The target is a bacterial serine acetyltransferase.

Target sequence: MWTLLKEDWKTYQRPLLAQGFWALQIHRFGTGRLRFRSKLIRVPWGIVLQLLIKMSEILFGIYLGKDARIGRRFRIEHFGTIIVHNRAIIGDDVTIRQGVTIGMRSVERALEAPVIGSRVEIGAGAKILGNVRVGDDSAIGANAVVLQDVPPHSLAVGVPAIIKPRRGAGTPAEAAALG

Starting minibinder sequence: DEEKKKYLKAMSDVLDDALNGNMDDEDAYDRYFLLAQEFSLKFPDVEFVALFDLPEYQEFKKKVAEREAQ

Here is the predicted structure of the unmutated complex.
Amino acid sequence: MWTLLKEDWKTYQRPLLAQGFWALQIHRFGTGRLRFRSKLIRVPWGIVLQLLIKMSEILFGIYLGKDARIGRRFRIEHFGTIIVHNRAIIGDDVTIRQGVTIGMRSVERALEAPVIGSRVEIGAGAKILGNVRVGDDSAIGANAVVLQDVPPHSLAVGVPAIIKPRRGAGTPAEAAALG
Amino acid sequence: DEEKKKYLKAMSDVLDDALNGNMDDEDAYDRYFLLAQEFSLKFPDVEFVALFDLPEYQEFKKKVAEREAQ
């Protein structure tokens, strides 16, 4: 998708130098395999993809699951210890930071993954775990552990996260609190 | 409009095919995702994640989970 690549390029200030940009391009490359029904194309493509994903884990500390469904203008600020589950669904204009886990709650429930709405800001080190829905225009504080649904226009902070109204969207204080 | 209805019908048809046994459930998830991605790219006012909140998609997920639990 030329549109996705153009938007990703514009999303990052220096895309060629941003580890998050490259991790995202690897993921978008992997999604391309789904256009083909032939296993003669999909299986070799998937093997190359898994090698690239492993390299992203080693070089950047970023794991974007090959089957994660990631929307437009996905912004990864910084790098390191970032994990996005294979079954996660992520909307448009979402920002994540270093140390973020969007994943499973337990190995017994490995297929339960979060759904993140659009325009969500996820602070450094936050853990969003299990079958939870984060509503549009919400923010997740740094190091918060989110184990329950977050309504739209809300702020989730703490361990376990407590839901508050989001009142400081876009302020320097909020930006600092997200890390 | 007419083109948006085409996308919604195509997405619905994919889920119906899987429920009728004409398509593997994983193939249906993949096809639905590709259609949702195309739809949201072509029509900027259509939110990608909202297409996964649609009642028909949620019902499909529920039926697949019920089959896997048996």

Every structure and binding outcome described here was predicted by computation, and none was measured.

## Trial 1

L41T replaced a leucine in the binder's second helix that lay against target Thr3, Leu4 and Arg72. Predicted affinity was essentially unchanged, and the starting design remained the parent. The shorter threonine reached only Thr3, while binder Phe48 gained contact with target Ile70, which may have offset the loss.

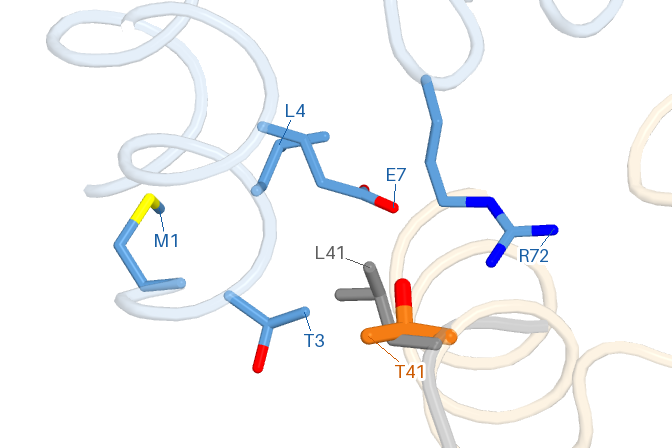
L41T near target Thr3, Leu4 and Arg72, with the old side chain in gray, the new one in orange and target residues in blue. The close-ups each come from a single predicted structure, whose polar contacts are dashed; the description keeps to bonds found in a majority of the models.

## Trial 2

D25F+E26Y changed neighbors in the binder's second helix. Asp25 had no lasting target contact, and Glu26 formed a salt bridge with target Arg87. Computed binding went up, and the variant became the parent. Phe25 also stayed off the target, whereas Tyr26 rested on Arg87 and Leu111. An aromatic ring can cover both an arginine and a leucine, making Tyr26 the likelier contributor, although the edits were not separated.

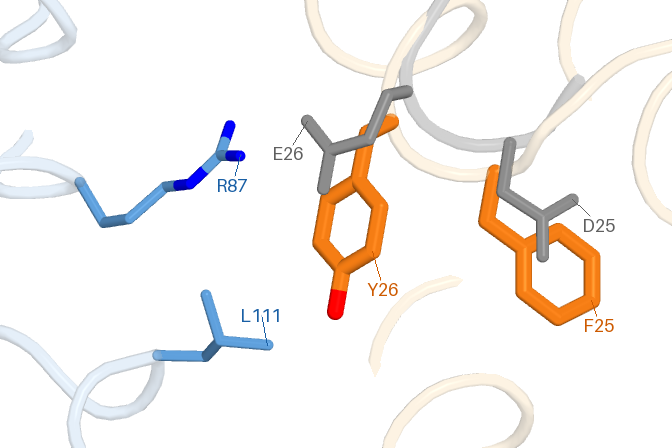
D25F+E26Y with target Arg87 and Leu111.

## Trial 3

L34I altered a second-helix leucine of the binder that contacted target Leu34 and Arg35. Computed binding held about level, so the parent was kept. Isoleucine touched the same residues, and binder Glu38 gained a salt bridge with Arg35. The site appeared to accept either of these equally sized aliphatic side chains.

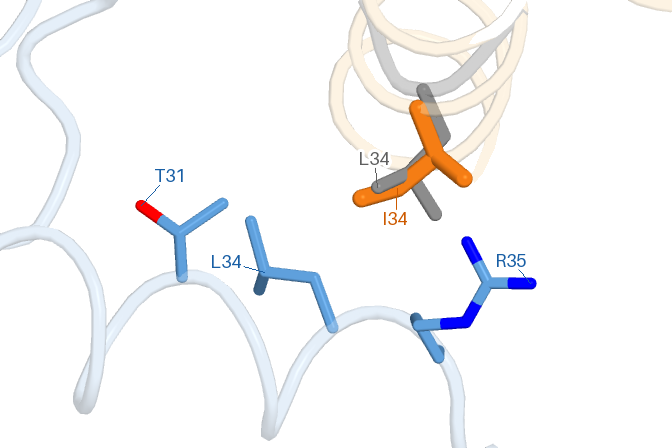
L34I beside target Thr31, Leu34 and Arg35.

## Trial 4

L41F+F48M changed binder Leu41, which lay on target Thr3, Leu4 and Arg72, and third-helix Phe48, which lay on target Arg69 and Gly71. The pair was predicted to impair binding and was discarded. Phe41 lost Thr3, and Met48 lost Gly71. A flat ring may cover the exposed backbone at a glycine better than flexible methionine does, but either edit could have been responsible.

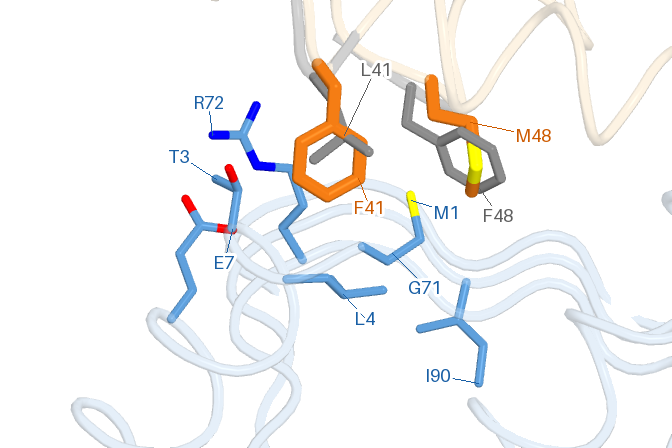
L41F+F48M near target Thr3, Leu4, Gly71 and Arg72.

## Trial 5

L34V+K61W shortened binder Leu34, the partner of target Leu34 and Arg35, and enlarged fourth-helix Lys61, which only grazed target Val115 and Asn131. Predicted affinity decreased sharply, and the parent stood. The variant could not be placed reliably on the target, so no contacts were available to distinguish a valine that was too short from a tryptophan that was too bulky.

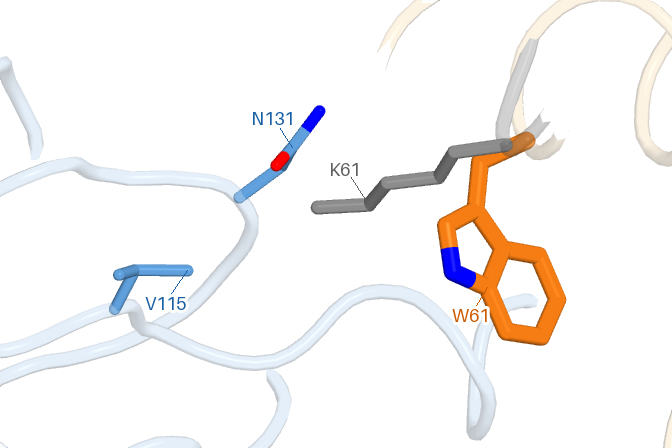
K61W near target Val115 and Asn131, with the variant superimposed on the parent's pose.

## Trial 6

Y26D+E47G+K61E changed binder Tyr26, which rested on target Arg87 and Leu111, and Lys61, which brushed target Val115 and Asn131. It also removed the side chain of binder Glu47, a loop residue paired with target Arg119 but close to the like-charged Asp136. Computed binding went down, and the edits were dropped.

None of the new residues held a target contact. Binder Phe52 gained target Arg69, but binder Arg31 left target Arg37, and binder Val49 left target Gly91 and Gly117. Losing the ring and the salt bridge together plausibly loosened the interface.

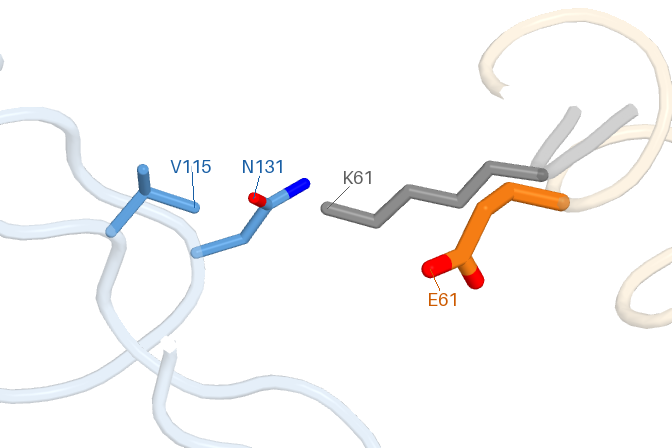
K61E near target Val115 and Asn131.

## Trial 7

L34Y+Y57F replaced binder Leu34, which sat against target Leu34 and Arg35, and fourth-helix Tyr57, which lightly touched target Ile89. Predicted affinity decreased, leaving the parent in place. Tyr34 kept the leucine's partners, Phe57 had no stable contact, and binder Arg31 no longer lay on target Arg37. These modest changes did not clearly explain the result.

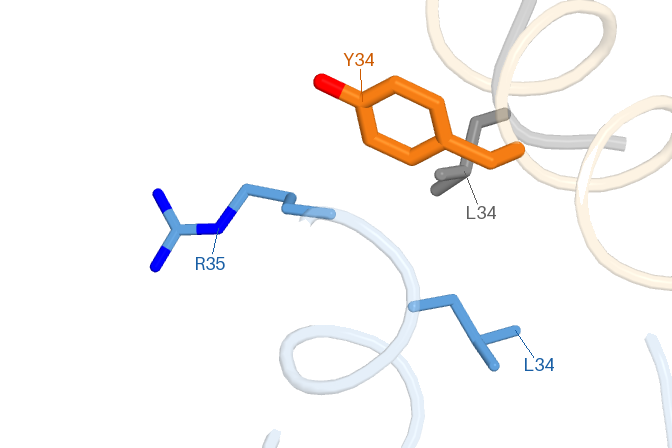
L34Y beside target Leu34 and Arg35.

## Trial 8

F33Q+Y57M changed binder Phe33, which spanned target Thr31, Leu34 and Arg69 from the second helix, and Tyr57, at the fringe of target Ile89. The combination was predicted to impair binding severely and was rejected. Gln33 retained only Arg69, Met57 was off the target, and binder Arg31 lost target Arg37. A polar amide was probably a poor cover for this partly hydrophobic patch, though Y57M may have contributed.

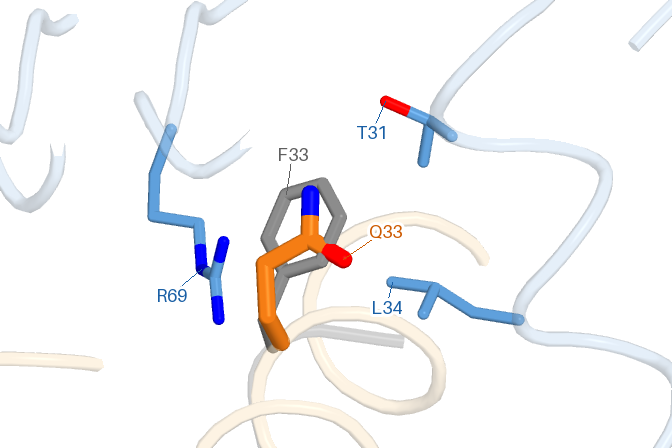
F33Q with target Thr31, Leu34 and Arg69.

## Trial 9

F52Y added a hydroxyl to a ring in the binder's third helix that leaned on target Ile89. This edit was predicted to improve binding and was carried forward. Tyr52 still contacted Ile89, and binder Tyr26 lost target Leu111. No new hydrogen bond appeared, so the contacts left the gain unexplained.

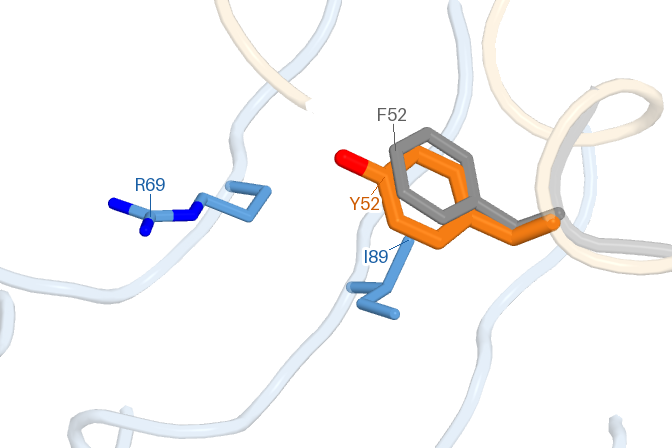
F52Y near target Arg69 and Ile89.

## Trial 10

M23E+L41I changed binder Met23, a loop residue without a steady target partner, and Leu41, which contacted target Thr3, Leu4 and Arg72. Predicted affinity increased, and both edits entered the parent. Glu23 remained away from the target, and Ile41 kept Thr3 and Leu4 but not Arg72. Binder Tyr26 regained target Leu111, while binder Phe48 added contact with target Ile70 and a backbone hydrogen bond to target Asp92. The binder may have settled more snugly, though neither edit could be credited alone.

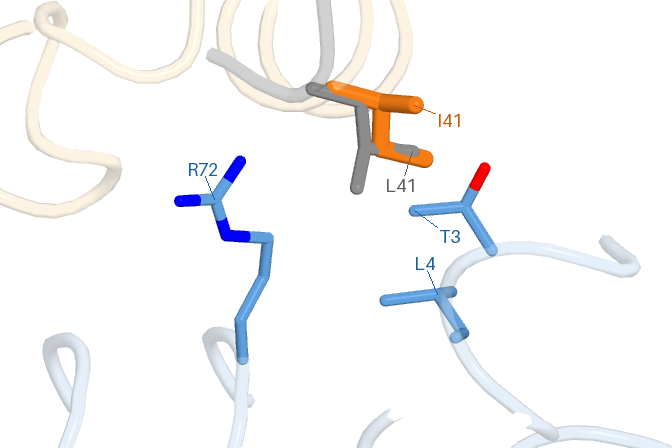
L41I with target Thr3, Leu4 and Arg72.

## Trial 11

In Y29D+D30F+Y52F, the first two edits fell in the binder's second helix. Tyr29 hydrogen-bonded to the backbone of target Asp67 and lay on target Arg69, Arg87 and Leu111. Asp30 touched target Leu34 and formed a salt bridge with Arg69, close to the like-charged Asp67. Binder Tyr52 rested on target Ile89. Computed binding went down steeply, and the parent was retained.

The binder adopted a different pose. Asp29 had no lasting partner, Phe30 lay on target Thr31, Leu34 and Arg69, and Phe52 touched target Ile89 and Val115. The new nonpolar contacts apparently could not make up for the lost tyrosine contacts and salt bridge.

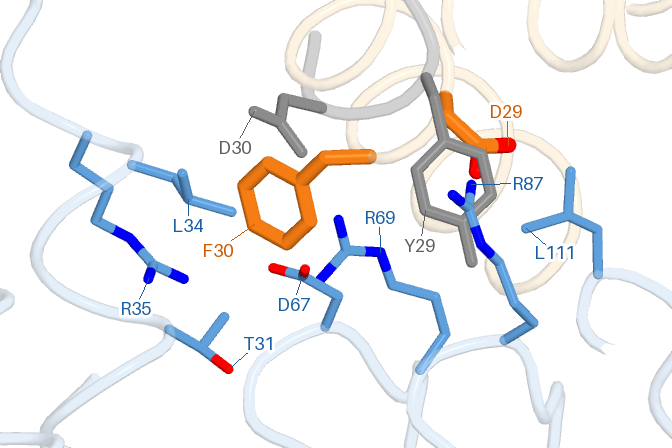
Y29D+D30F near target Thr31, Leu34, Asp67, Arg69, Arg87 and Leu111.

## Trial 12

I41W+E47S replaced binder Ile41, on target Thr3 and Leu4, and Glu47, the salt-bridge partner of target Arg119. The variant was predicted to impair binding and was set aside. Trp41 contacted target Leu4 and Arg72, and Ser47 only skimmed target Ser118. Binder Gln37 lost Leu4, binder Ser40 lost its backbone hydrogen bond to Arg72, and binder Phe48 lost target Ile70. The large indole may have displaced its neighbors, and the missing salt bridge offered another explanation.

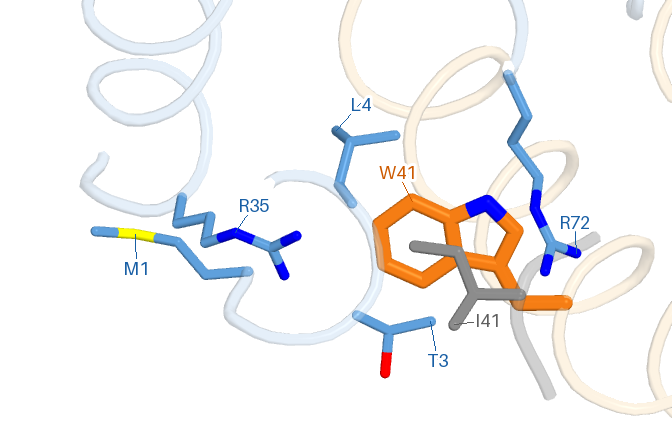
I41W near target Thr3, Leu4 and Arg72.

## Trial 13

D30E+S40K+E47I changed three polar binder residues. Asp30 paired with target Arg69, Ser40 made a backbone hydrogen bond with target Arg72, and Glu47 paired with target Arg119. A large decrease in predicted affinity followed, and none of the edits was kept. No dependable binding arrangement emerged. Placing a lysine near Arg72 and removing the charge opposite Arg119 were both plausible liabilities, but the cause remained unresolved.

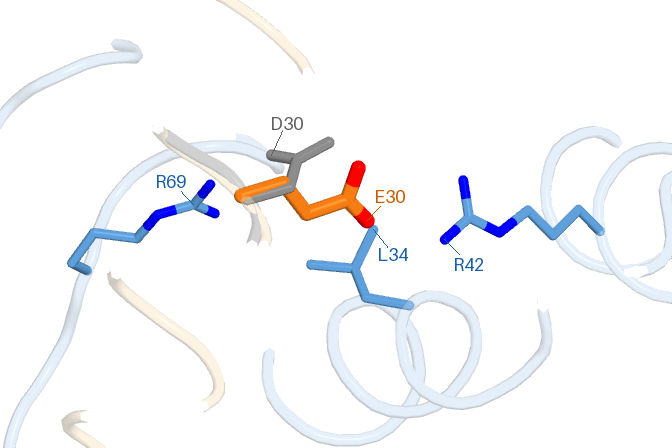
D30E near target Leu34, Arg42 and Arg69, with the variant superimposed on the parent's pose.

## Trial 14

Y29E+F33Q removed two rings from the binder. Tyr29 engaged target Asp67, Arg69, Arg87 and Leu111, and Phe33 covered target Thr31, Leu34 and Arg69. Computed binding went down, so the parent stayed.

Glu29 formed a salt bridge with Arg69 while binder Asp30 lost its own, and Gln33 kept Leu34 and Arg69 but not Thr31. Binder Tyr52 and Tyr57 gained Arg69, and binder Glu68 reached Leu111, but binder Val49 left target Gly91 and Tyr57 left target Ile89. The salt bridge had merely changed hands, which probably did little to repay the lost aromatic surface.

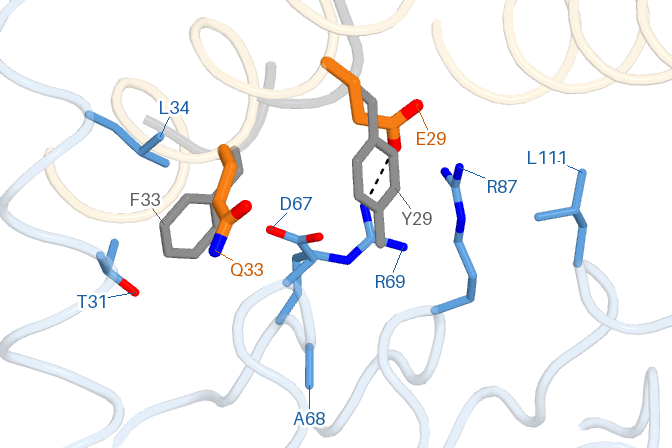
Y29E+F33Q with target Thr31, Leu34, Asp67, Arg69, Arg87 and Leu111.

## Trial 15

N22D+Y29L+I41L changed binder Asn22, a loop residue clear of the target, Tyr29, which engaged target Asp67, Arg69, Arg87 and Leu111, and Ile41, on target Thr3 and Leu4. Computed binding went up, and this variant became the parent.

Asp22 made no steady contact, Leu29 touched only Leu111, and Leu41 recovered target Arg72. Binder Tyr26 lost Leu111, binder Gln37 lost Leu4, and binder Tyr57 lost target Ile89. The contacts therefore did not readily account for the gain. Leucine may suit position 29 by keeping a nonpolar surface against Leu111, and the added negative charge may complement this arginine-rich face.

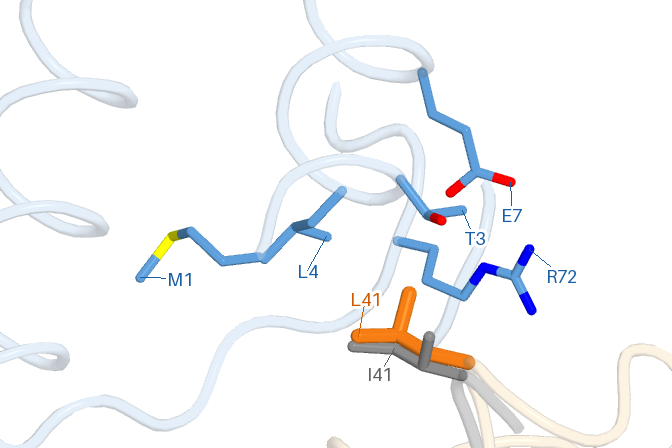
I41L near target Thr3, Leu4 and Arg72.

## Trial 16

D30Y replaced the binder aspartate that touched target Leu34 and paired with target Arg69 near Asp67. Predicted affinity decreased markedly, and the edit was not adopted. The pose shifted, with Tyr30 on target Thr31 and Leu34. Binder Phe33 moved from those residues to target Ile70 and Gly71, binder Leu34 left target Leu34, and binder Tyr26 gained a hydrogen bond to target Arg87. The ring seemed to take over Phe33's site while giving up the salt bridge, consistent with the changed pose in the variant containing D30F.

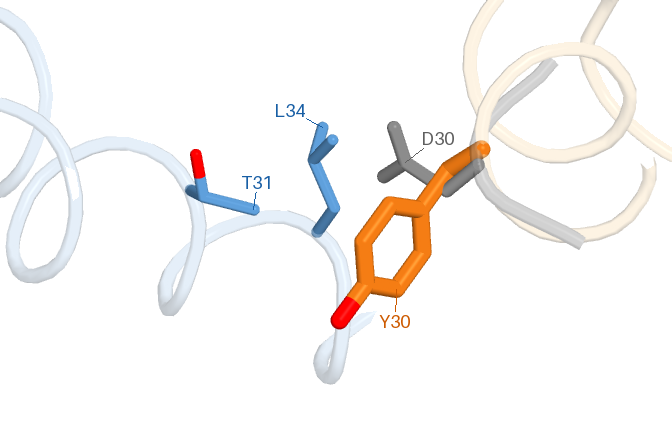
D30Y near target Thr31 and Leu34, with the parent superimposed on the variant's pose.

## Trial 17

F48V shrank the binder residue that lay across target Arg69, Ile70 and Gly71 and made a backbone hydrogen bond with target Asp92. This edit alone was predicted to impair binding greatly, and the parent was kept. Val48 made only glancing contact with Asp92, and binder Leu41 lost target Leu4. Valine was probably too short to cover this stretch of loop.

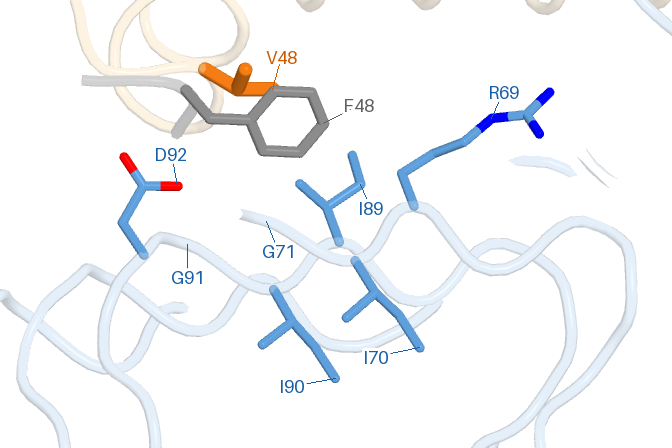
F48V with target Arg69, Ile70, Gly71 and Asp92.

## Trial 18

D22N+Y26E+Y52F restored starting residues at binder Asp22, which had no steady contact, Tyr26, on target Arg87 and Ala110, and Tyr52, on target Ile89. Computed binding went far down, and the reversions were discarded. Asn22 stayed off the target, Glu26 re-formed the salt bridge with Arg87, and Phe52 kept Ile89. Hydrogen bonds from binder Phe48 to target Asp92 and from binder Glu68 to the Ala110 backbone disappeared, as did binder Phe60's contact with target Leu111. The loss agreed with the earlier predicted benefits of Tyr52 and of the pair containing Tyr26.

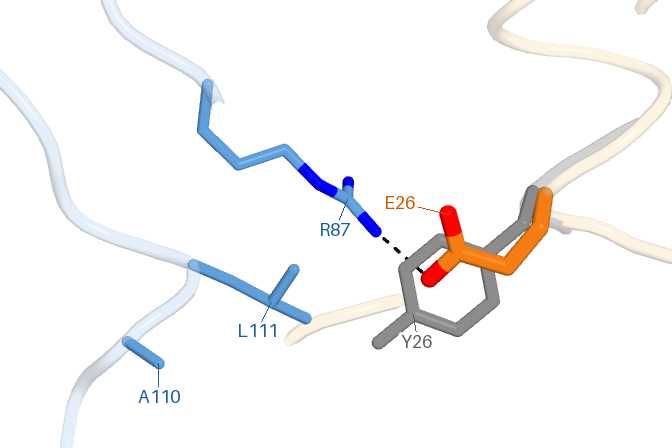
Y26E with target Arg87, Ala110 and Leu111.

## The resulting design

The best design came from trial 15 and carried N22D+M23E+D25F+E26Y+Y29L+F52Y relative to the start. Its predicted binding was far better than the starting design's, and its interface was modelled with confidence.

Final sequence: DEEKKKYLKAMSDVLDDALNGDEDFYDALDRYFLLAQEFSLKFPDVEFVALYDLPEYQEFKKKVAEREAQ

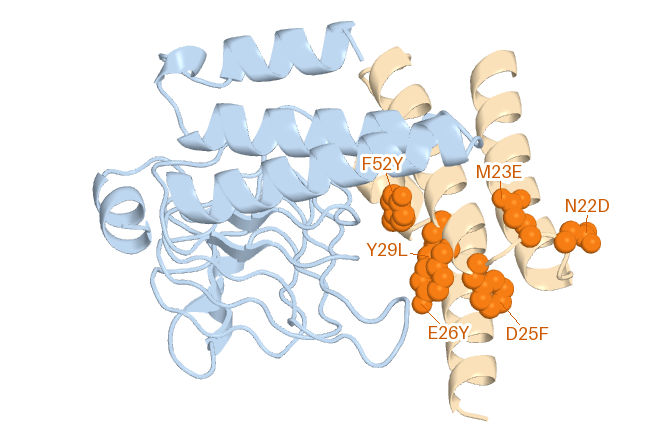
The whole final complex, with the target in pale blue, the binder in pale orange and side chains that differ from the start as orange spheres.

## What the predictions favored

The predictions favored a binder that laid rings and aliphatic side chains across this arginine-rich surface, with acids at selected positions. The clearest support came from single edits. Binder position 48 favored phenylalanine over valine against target Arg69 to Gly71, position 30 favored aspartate over tyrosine beside target Arg69, and position 52 favored tyrosine over phenylalanine on target Ile89. Leucine and isoleucine served equally at binder position 34, and position 41 tolerated threonine in place of leucine.

Combined edits gave less certain support for binder Tyr26 on target Arg87, Leu29 on target Leu111, Phe33 over target Thr31, Leu34 and Arg69, and Glu47 opposite target Arg119. The final model also placed binder Ser40 at target Arg72, Val49 on target Gly91 and Gly117, and Asp53 opposite target Arg133. Binder Phe60, Lys61 and Val64 gathered on target Leu111, with Glu68 at target Arg109 and Ala110. None of these was tested alone.

The predictions argued against a small side chain at binder position 48 and a ring at 30. More tentatively, they disfavored rings at 34 and 41, glutamine at 33, and loss of the acid at 47. A nearby target arginine was not sufficient reason to use an acid, since every variant that replaced tyrosine with one at binder position 26 or 29 had lower predicted affinity, even when a salt bridge formed.